Q: The target is a DUF1269 domain-containing protein from Microbacterium, and the binder is an 89-residue minibinder.

Target sequence: MTQQELGDVEFVVIELQHDRLSPRVLEALLRQVEIGALRLLDFLIVRRVSADDYHLTEVDGDEFVLAGLELRTPGLVSEDDARHFLPELPVGTLAAVILVEPTWGERLSRDLSPRGDRVLATQPIPAVIANAVLDAVRRQG

Starting design: SSKFEREYEKLYEKLNEEQRRVFKKWIERIIKVARKKLREGGMSEDGFIIFKALVLLGAAHIARKQGISEEDAERVAEALLEEVKEANR

The two are predicted to dock like this:
Amino acid sequence: MTQQELGDVEFVVIELQHDRLSPRVLEALLRQVEIGALRLLDFLIVRRVSADDYHLTEVDGDEFVLAGLELRTPGLVSEDDARHFLPELPVGTLAAVILVEPTWGERLSRDLSPRGDRVLATQPIPAVIANAVLDAVRRQG
Amino acid sequence: SSKFEREYEKLYEKLNEEQRRVFKKWIERIIKVARKKLREGGMSEDGFIIFKALVLLGAAHIARKQGISEEDAERVAEALLEEVKEANR
């Protein structure tokens, strides 16, 4: 198998209040990019216009440059992807949908490499599963 | 003169030469992007929400990097955004 371009990716969905995208939300995201905690892959705005319909507005790279940001894979999120993975939003609600690649594992691997230690795997465990295990352990104690 | 022009000139007079160069270049970039979007048919209401947020973040970033008042940079950016919104109608 050849090289992978991306590691694990995550959707971050932020419900926006008052039809407003606060610059503080974007600043928090930028800080995470700057410290190397994540890469920003794609960013779009979604509005639930009816029970069955979402209206997506993509952001092109020219706009992100205005803020000193860059999208690595703009347009990676399709409308069908959004419908499958978005939490249920009340009708009329605006949300930011952000696709990120957490990079802490890549950085750890890089730091270990000179000594010959290496990360073999990273595997997320769904929160519902992790909490079920935790609850079971606590009942045994 | 427009509100944008008045706010821009007020800030410009406070800036040193390097600050002026960087801030002017950034403003020109916003105008270029806005004009491109208007030629392409304009921005939707949601599209403008994004554009405004990115411009305001950029104002904070430029201000911090250059030692420009964040409040003043924001005021200029907001005045420009009002003009862009009006043109986008």

How does this design sit on the target?

A: Every structure and outcome here is a prediction, with no experiment behind it. The binder's third helix lays I50, A53, L54 and L57 across a largely hydrophobic patch that includes target L21, L26, I45, F64 and A67. At either end, binder D46 and R64 form salt bridges with target R47 and E27. The second helix covers target L66 and offers K36 and K37 to the target's acidic D60, D62 and E63.

Q: In the first round, are I30K, D46S, F51Y and L54T likely to reinforce the interaction?

A: No, they likely undermine it badly, and the start remains the incumbent, the best design so far. The variant has no reliable placement. Plausibly, serine gives up the salt bridge to target R47, while lysine puts a charge beside hydrophobic target L66.

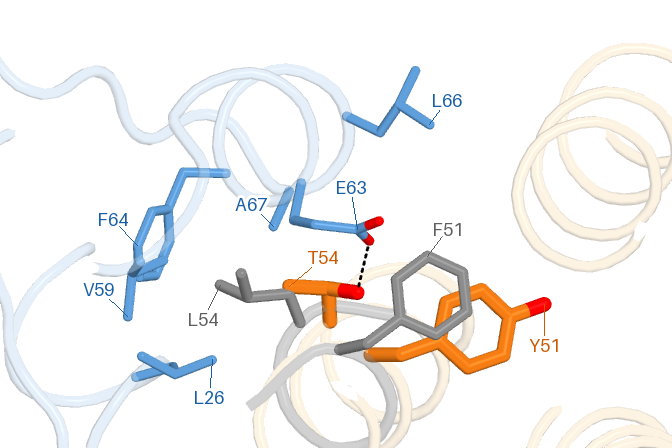
L54T and F51Y, with old side chains gray and new ones orange, beside target L26, V59, E63, F64, L66 and A67 in blue. These views use one predicted model apiece and draw its polar contacts as dashes; the text counts only contacts that most of the models share.

Q: Suppose V33Y and D46W are introduced instead. What happens to binding?

A: It probably weakens greatly, so the start stays. V33 rests against target D62 and L66, and D46 pairs with target R47. Large rings may not fit there, though the new contacts are too uncertain to tell.

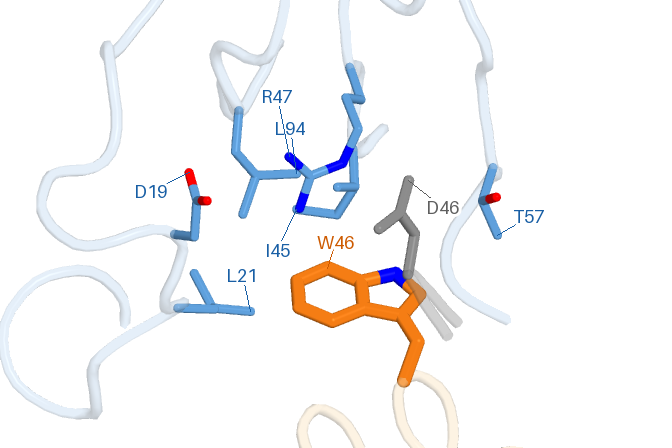
D46W near target I45, R47, T57 and L94.

Q: Do K37Y, L54R, V55I and R64K make the binder stick better?

A: No, predicted binding is far worse, and the incumbent stands. No dependable pose emerges. Tyrosine cannot keep K37's salt bridges to target D60 and E63, and R54 would probably bury a charge against target L26 and F64.

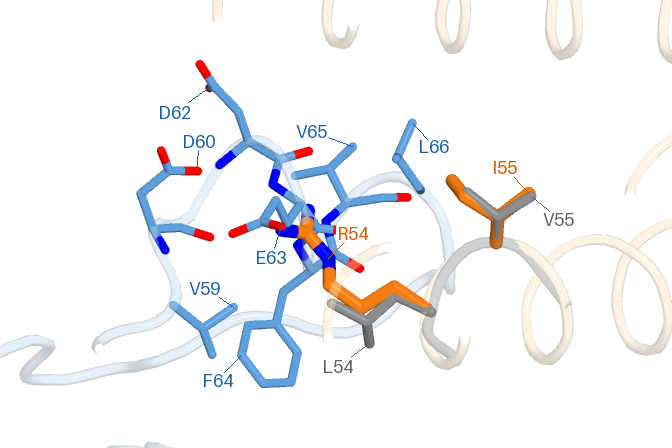
L54R and V55I, laid onto the earlier design's pose, near target E63, F64 and L66.

Q: Suppose M43W and L54N are present. Is this a poorer binder?

A: No, it is predicted to be a far better one, and becomes the incumbent. M43, in a binder loop, has no lasting target contact, whereas tryptophan lies against target E63 and hydrogen-bonds to it. N54 keeps leucine's neighbours, target L26, E63, F64 and A67. Binder K36 also gains a salt bridge to target D60 as K37 loses its own. The tryptophan is an appealing explanation, but the mutations arrive together.

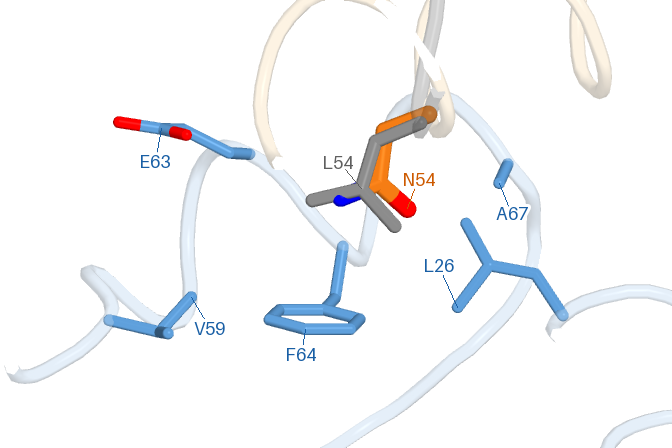
L54N among target L26, V59, E63, F64 and A67.

Q: How is that design's binding affected by W43Y and F51T?

A: Very negatively, by prediction, so neither is kept. Tyrosine only grazes target E63, losing tryptophan's hydrogen bond. T51 makes its own bond to that glutamate but gives up F51's packing against target E63 and L66. A hydrogen bond alone seems a poor substitute for the lost aromatic surface.

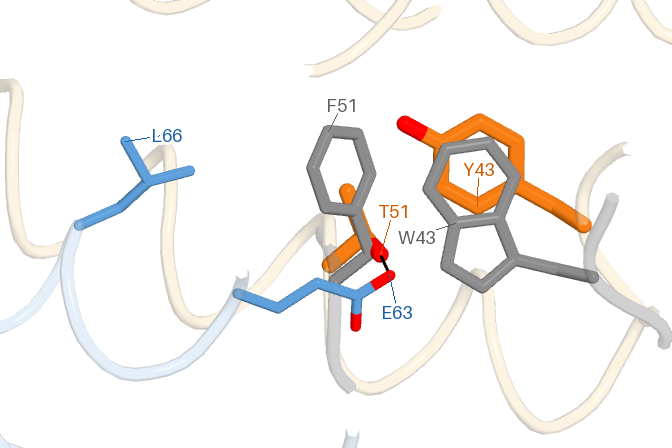
F51T and W43Y beside target E63 and L66.

Q: Categorise I30V, S44L, F51R and R64H: affinity-enhancing, affinity-reducing or affinity-neutral?

A: Strongly affinity-reducing as modelled, and they are dropped. Where this variant sits is unclear. Histidine, mostly uncharged, probably cannot replace R64's salt bridge to target E27, and changing both I30 and F51 may expose target L66.

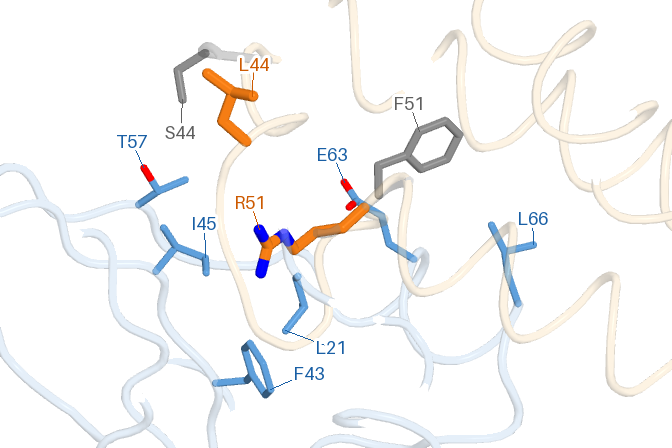
F51R and S44L, overlaid on the earlier design's pose, near target I45, T57, E63 and L66.

Q: Are R29F, I49F, N54F and V55M likely to reinforce the interaction?

A: No, they likely undermine it severely, and the incumbent holds. I49 lies along target D19, R20 and L21, and N54 is already closely surrounded. Phenylalanines may overfill these sites, but there is no trustworthy structure to show it.

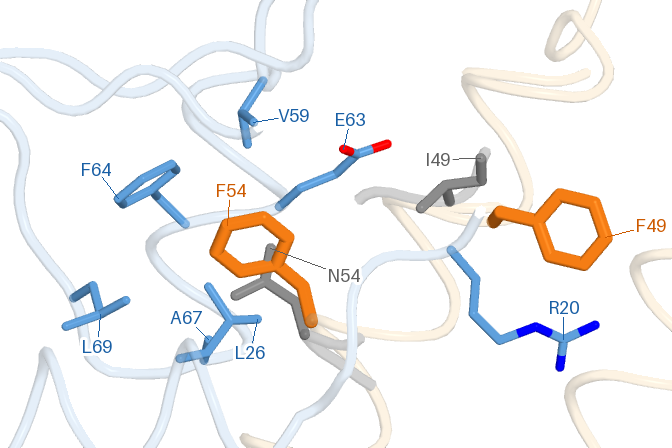
N54F and I49F near target R20, L26, E63, F64 and A67.

Q: Suppose D46W and A53L go in. What happens to binding?

A: It probably weakens sharply, so both are left behind. The binder finds no convincing position. Tryptophan removes the charge facing target R47, and leucine adds bulk where A53 meets target L21 and L26. Both rounds with D46W fare badly, though neither isolates it.

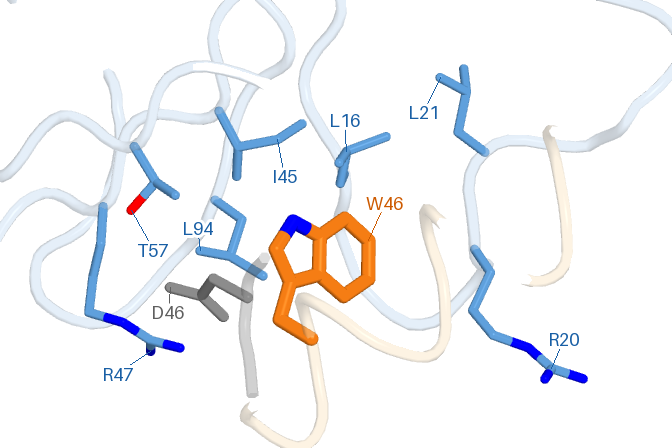
D46W among target L21, I45, R47, T57 and L94.

Q: Do I50A and N54L make it stick better?

A: No, predicted binding stays roughly where it is, and the incumbent is retained. A50 still touches target I45 and V59 but falls short of F64, while L54 has the same partners as asparagine. Since this variant keeps W43 and holds its level without N54, the earlier gain probably owes more to the tryptophan.

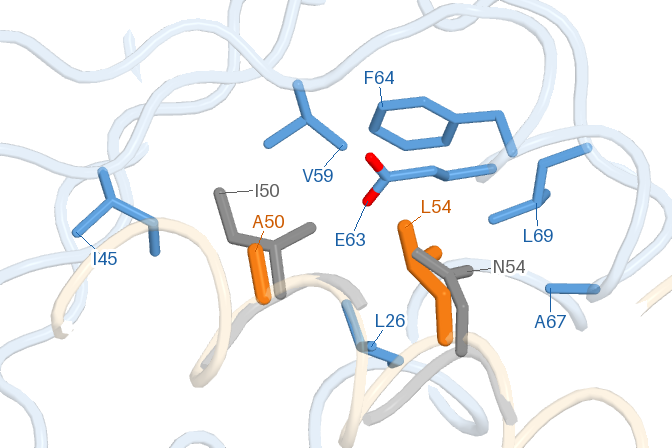
N54L and I50A beside target L26, I45, V59, E63 and F64.

Q: Suppose I49E, N54H, A73M and E74R are present. Is the binder poorer?

A: Yes, far poorer in the prediction, so nothing carries forward. The pose shifts: E49 leaves the target, H54 trades target F64 and A67 for P23 and L66, and binder W43 loses its hydrogen bond. Repulsion between E49 and target D19 may contribute. Binder positions 73 and 74 make no steady contact before or after.

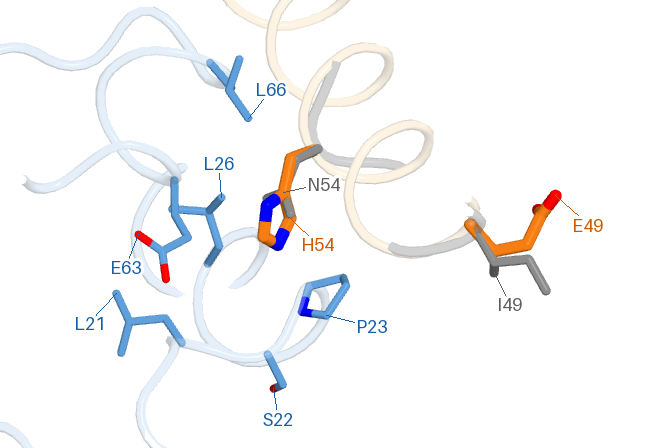
N54H and I49E, with the old binder laid onto the new pose, near target L21, P23, L26, E63 and L66.

Q: How is binding affected by R29D, K36I, K37I and E40T?

A: The computed effect is strongly negative, and the incumbent stays. No clear pose results, but the second helix sheds positive charge opposite an acidic stretch, including the lysine that bridges target D60 and D62. That probably outweighs any relief from removing binder E40 near target D60.

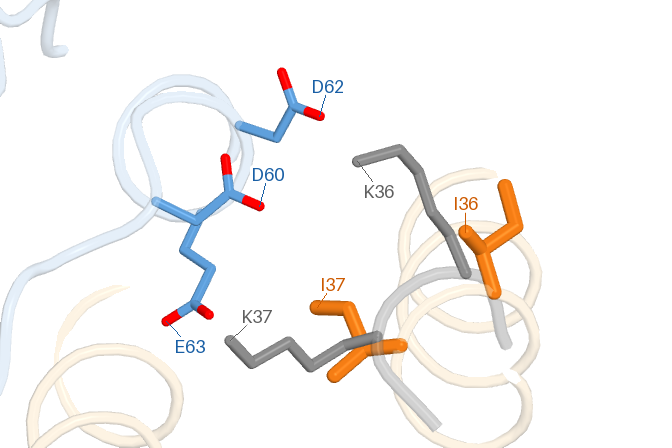
K36I and K37I, placed on the earlier design's pose, facing target D60, D62 and E63.

Q: Which category fits K36Y and I50T: enhancing, reducing or neutral?

A: They are expected to reduce affinity greatly and are not kept. Y36 abandons the salt bridges to target D60 and D62. The binder moves, leaving T50 against target P23 instead of I45, V59 and F64, and pulling W43 off target E63. Losing charge and hydrophobic surface together may loosen the original placement.

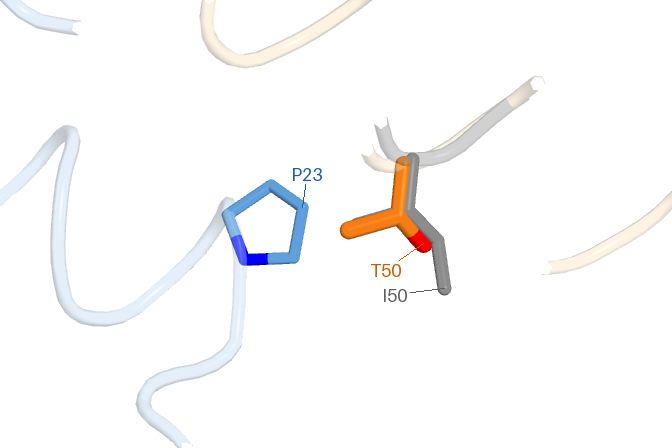
I50T beside target P23, with the old binder laid onto the new pose.

Q: Is the interaction likely to be reinforced by K24E and N54L?

A: No, likely undermined, and the incumbent remains. Binder position 24 has no steady contact either way, and L54 keeps asparagine's partners. Elsewhere, binder K36 loses target D60 and binder I50 loses target F64, but both losses also occur in the neutral I50A and N54L round. The contacts do not explain this decline.

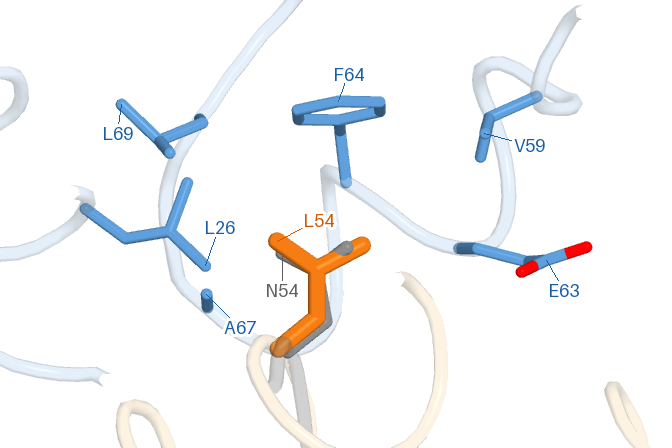
N54L among target L26, V59, E63, F64, A67 and L69.

Q: Suppose R29L, E40D, I49E and I50M are introduced. What becomes of binding?

A: It probably weakens a great deal, so the set is discarded. L29 still reaches target L66, but the binder slides: E49 disengages, M50 moves to target P23, and K36's salt bridges and W43's hydrogen bond disappear. As before, an acid at binder position 49 may be unwelcome beside target D19.

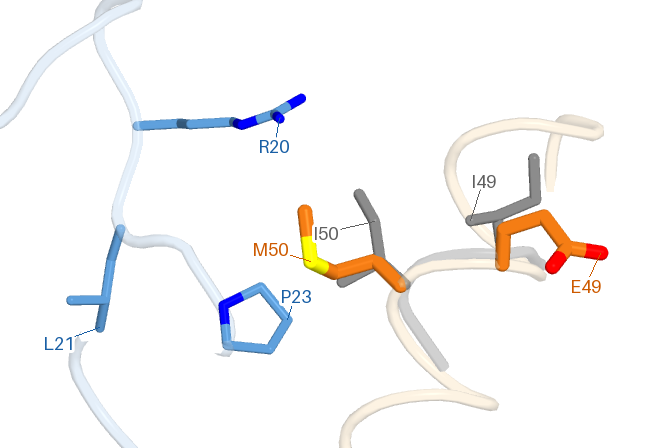
I50M and I49E near target R20, L21 and P23, with the old binder overlaid on the new pose.

Q: Do K36R, A53L, L56Y and L57F help the binder stick?

A: No, modelled binding is far worse, and the incumbent is unchanged. R36 preserves the bridges to target D60 and D62. However, Y56 loses target P23, L53 exchanges target L26 for F43, and F57 leaves target E27 for L30 and L69. The added bulk may keep the third helix from seating closely.

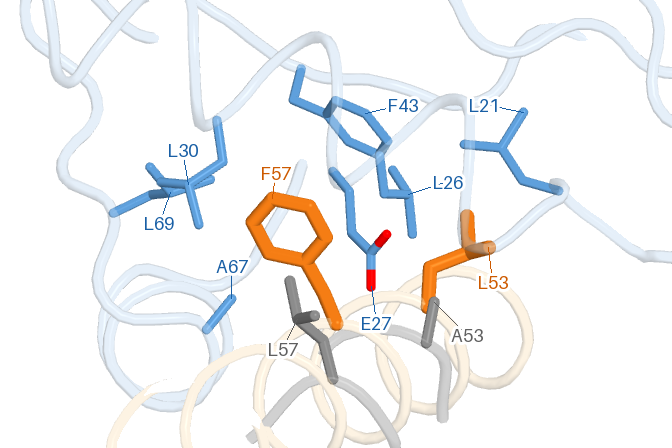
L57F and A53L near target L21, L26, L30, F43 and L69.

Q: Suppose I30T, K36R, L57V and K85E are present. Does it become a poorer binder?

A: No, a better one by prediction, and this is the new incumbent. V57 retains target L26, E27 and A67 and adds P23. T30 stays on target L66, R36 keeps lysine's salt bridges, and E85 has no steady contact. Binder W26 regains the start's hydrogen bond to the backbone of target L66. The smaller valine may allow a snugger fit, though no mutation can be credited alone.

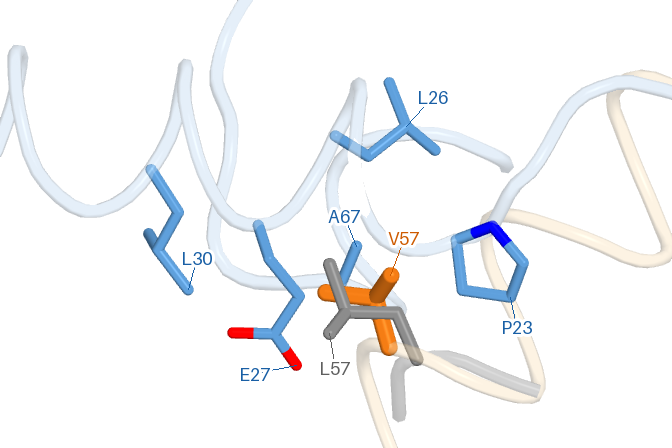
L57V among target P23, L26, E27, L30 and A67.

Q: How do W26F, T30I, W43M and V57N affect that design's binding?

A: Very negatively, the predictions say, so none is adopted. F26 cannot hydrogen-bond to target L66, I30 only brushes that residue, and M43 lets go of target E63. N57 adds hydrogen bonds to the backbone of target E27 and A67, apparently too little to offset those losses.

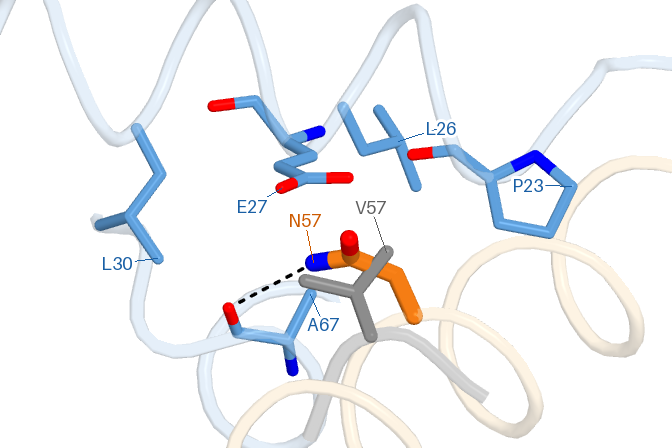
V57N beside target P23, L26, E27, L30 and A67.

Q: Categorise R29K and N54L: do they enhance affinity, reduce it or leave it alone?

A: They are predicted to be about neutral, and the incumbent stays. K29 rests on target L66 as arginine does, and L54 again meets target L26, E63, F64 and A67. That site appears able to hold either of these similarly sized side chains.

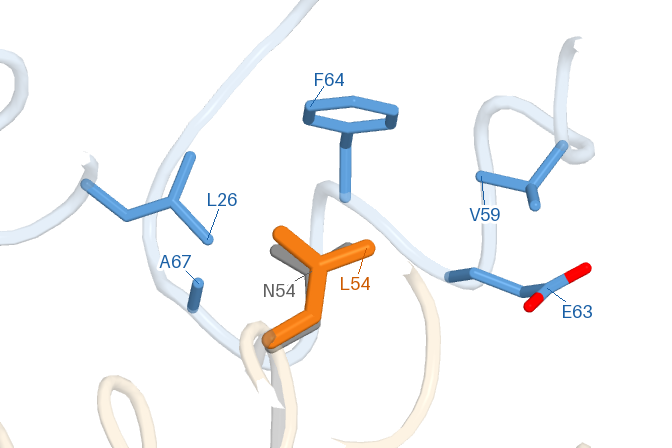
N54L with target L26, V59, E63, F64 and A67.

Q: Which design comes out best overall?

A: The one carrying M43W and L54N, followed by I30T, K36R, L57V and K85E. It is predicted to bind far better than the start, with a confidently modelled interface.

Final design: SSKFEREYEKLYEKLNEEQRRVFKKWIERTIKVARRKLREGGWSEDGFIIFKANVLVGAAHIARKQGISEEDAERVAEALLEEVEEANR

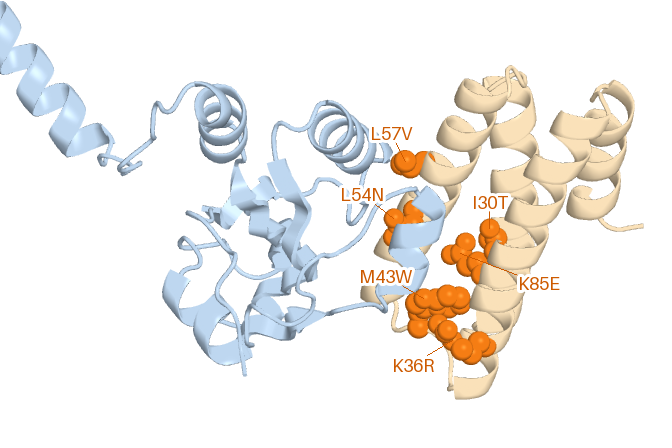
The whole final complex, with the target pale blue, the binder pale orange and side chains that differ from the start as orange spheres.

Q: What does this target want from a binder?

A: The predictions favor a third helix with modestly sized side chains on the target's hydrophobic patch: I49, I50, A53, L56 and V57, with asparagine or possibly leucine at 54. Binder D46 and R64 flank these, pairing with target R47 and E27. Binder W43 and F51 cover target E63, binder W26 hydrogen-bonds to the backbone of target L66, and a positive residue at binder position 36 meets target D60 and D62.

They disfavor bulky replacements along the third helix, an acid at binder position 49, stripping positive charge from the second helix, and giving up the tryptophans. Because every round combines mutations, these preferences are inferences about individual positions.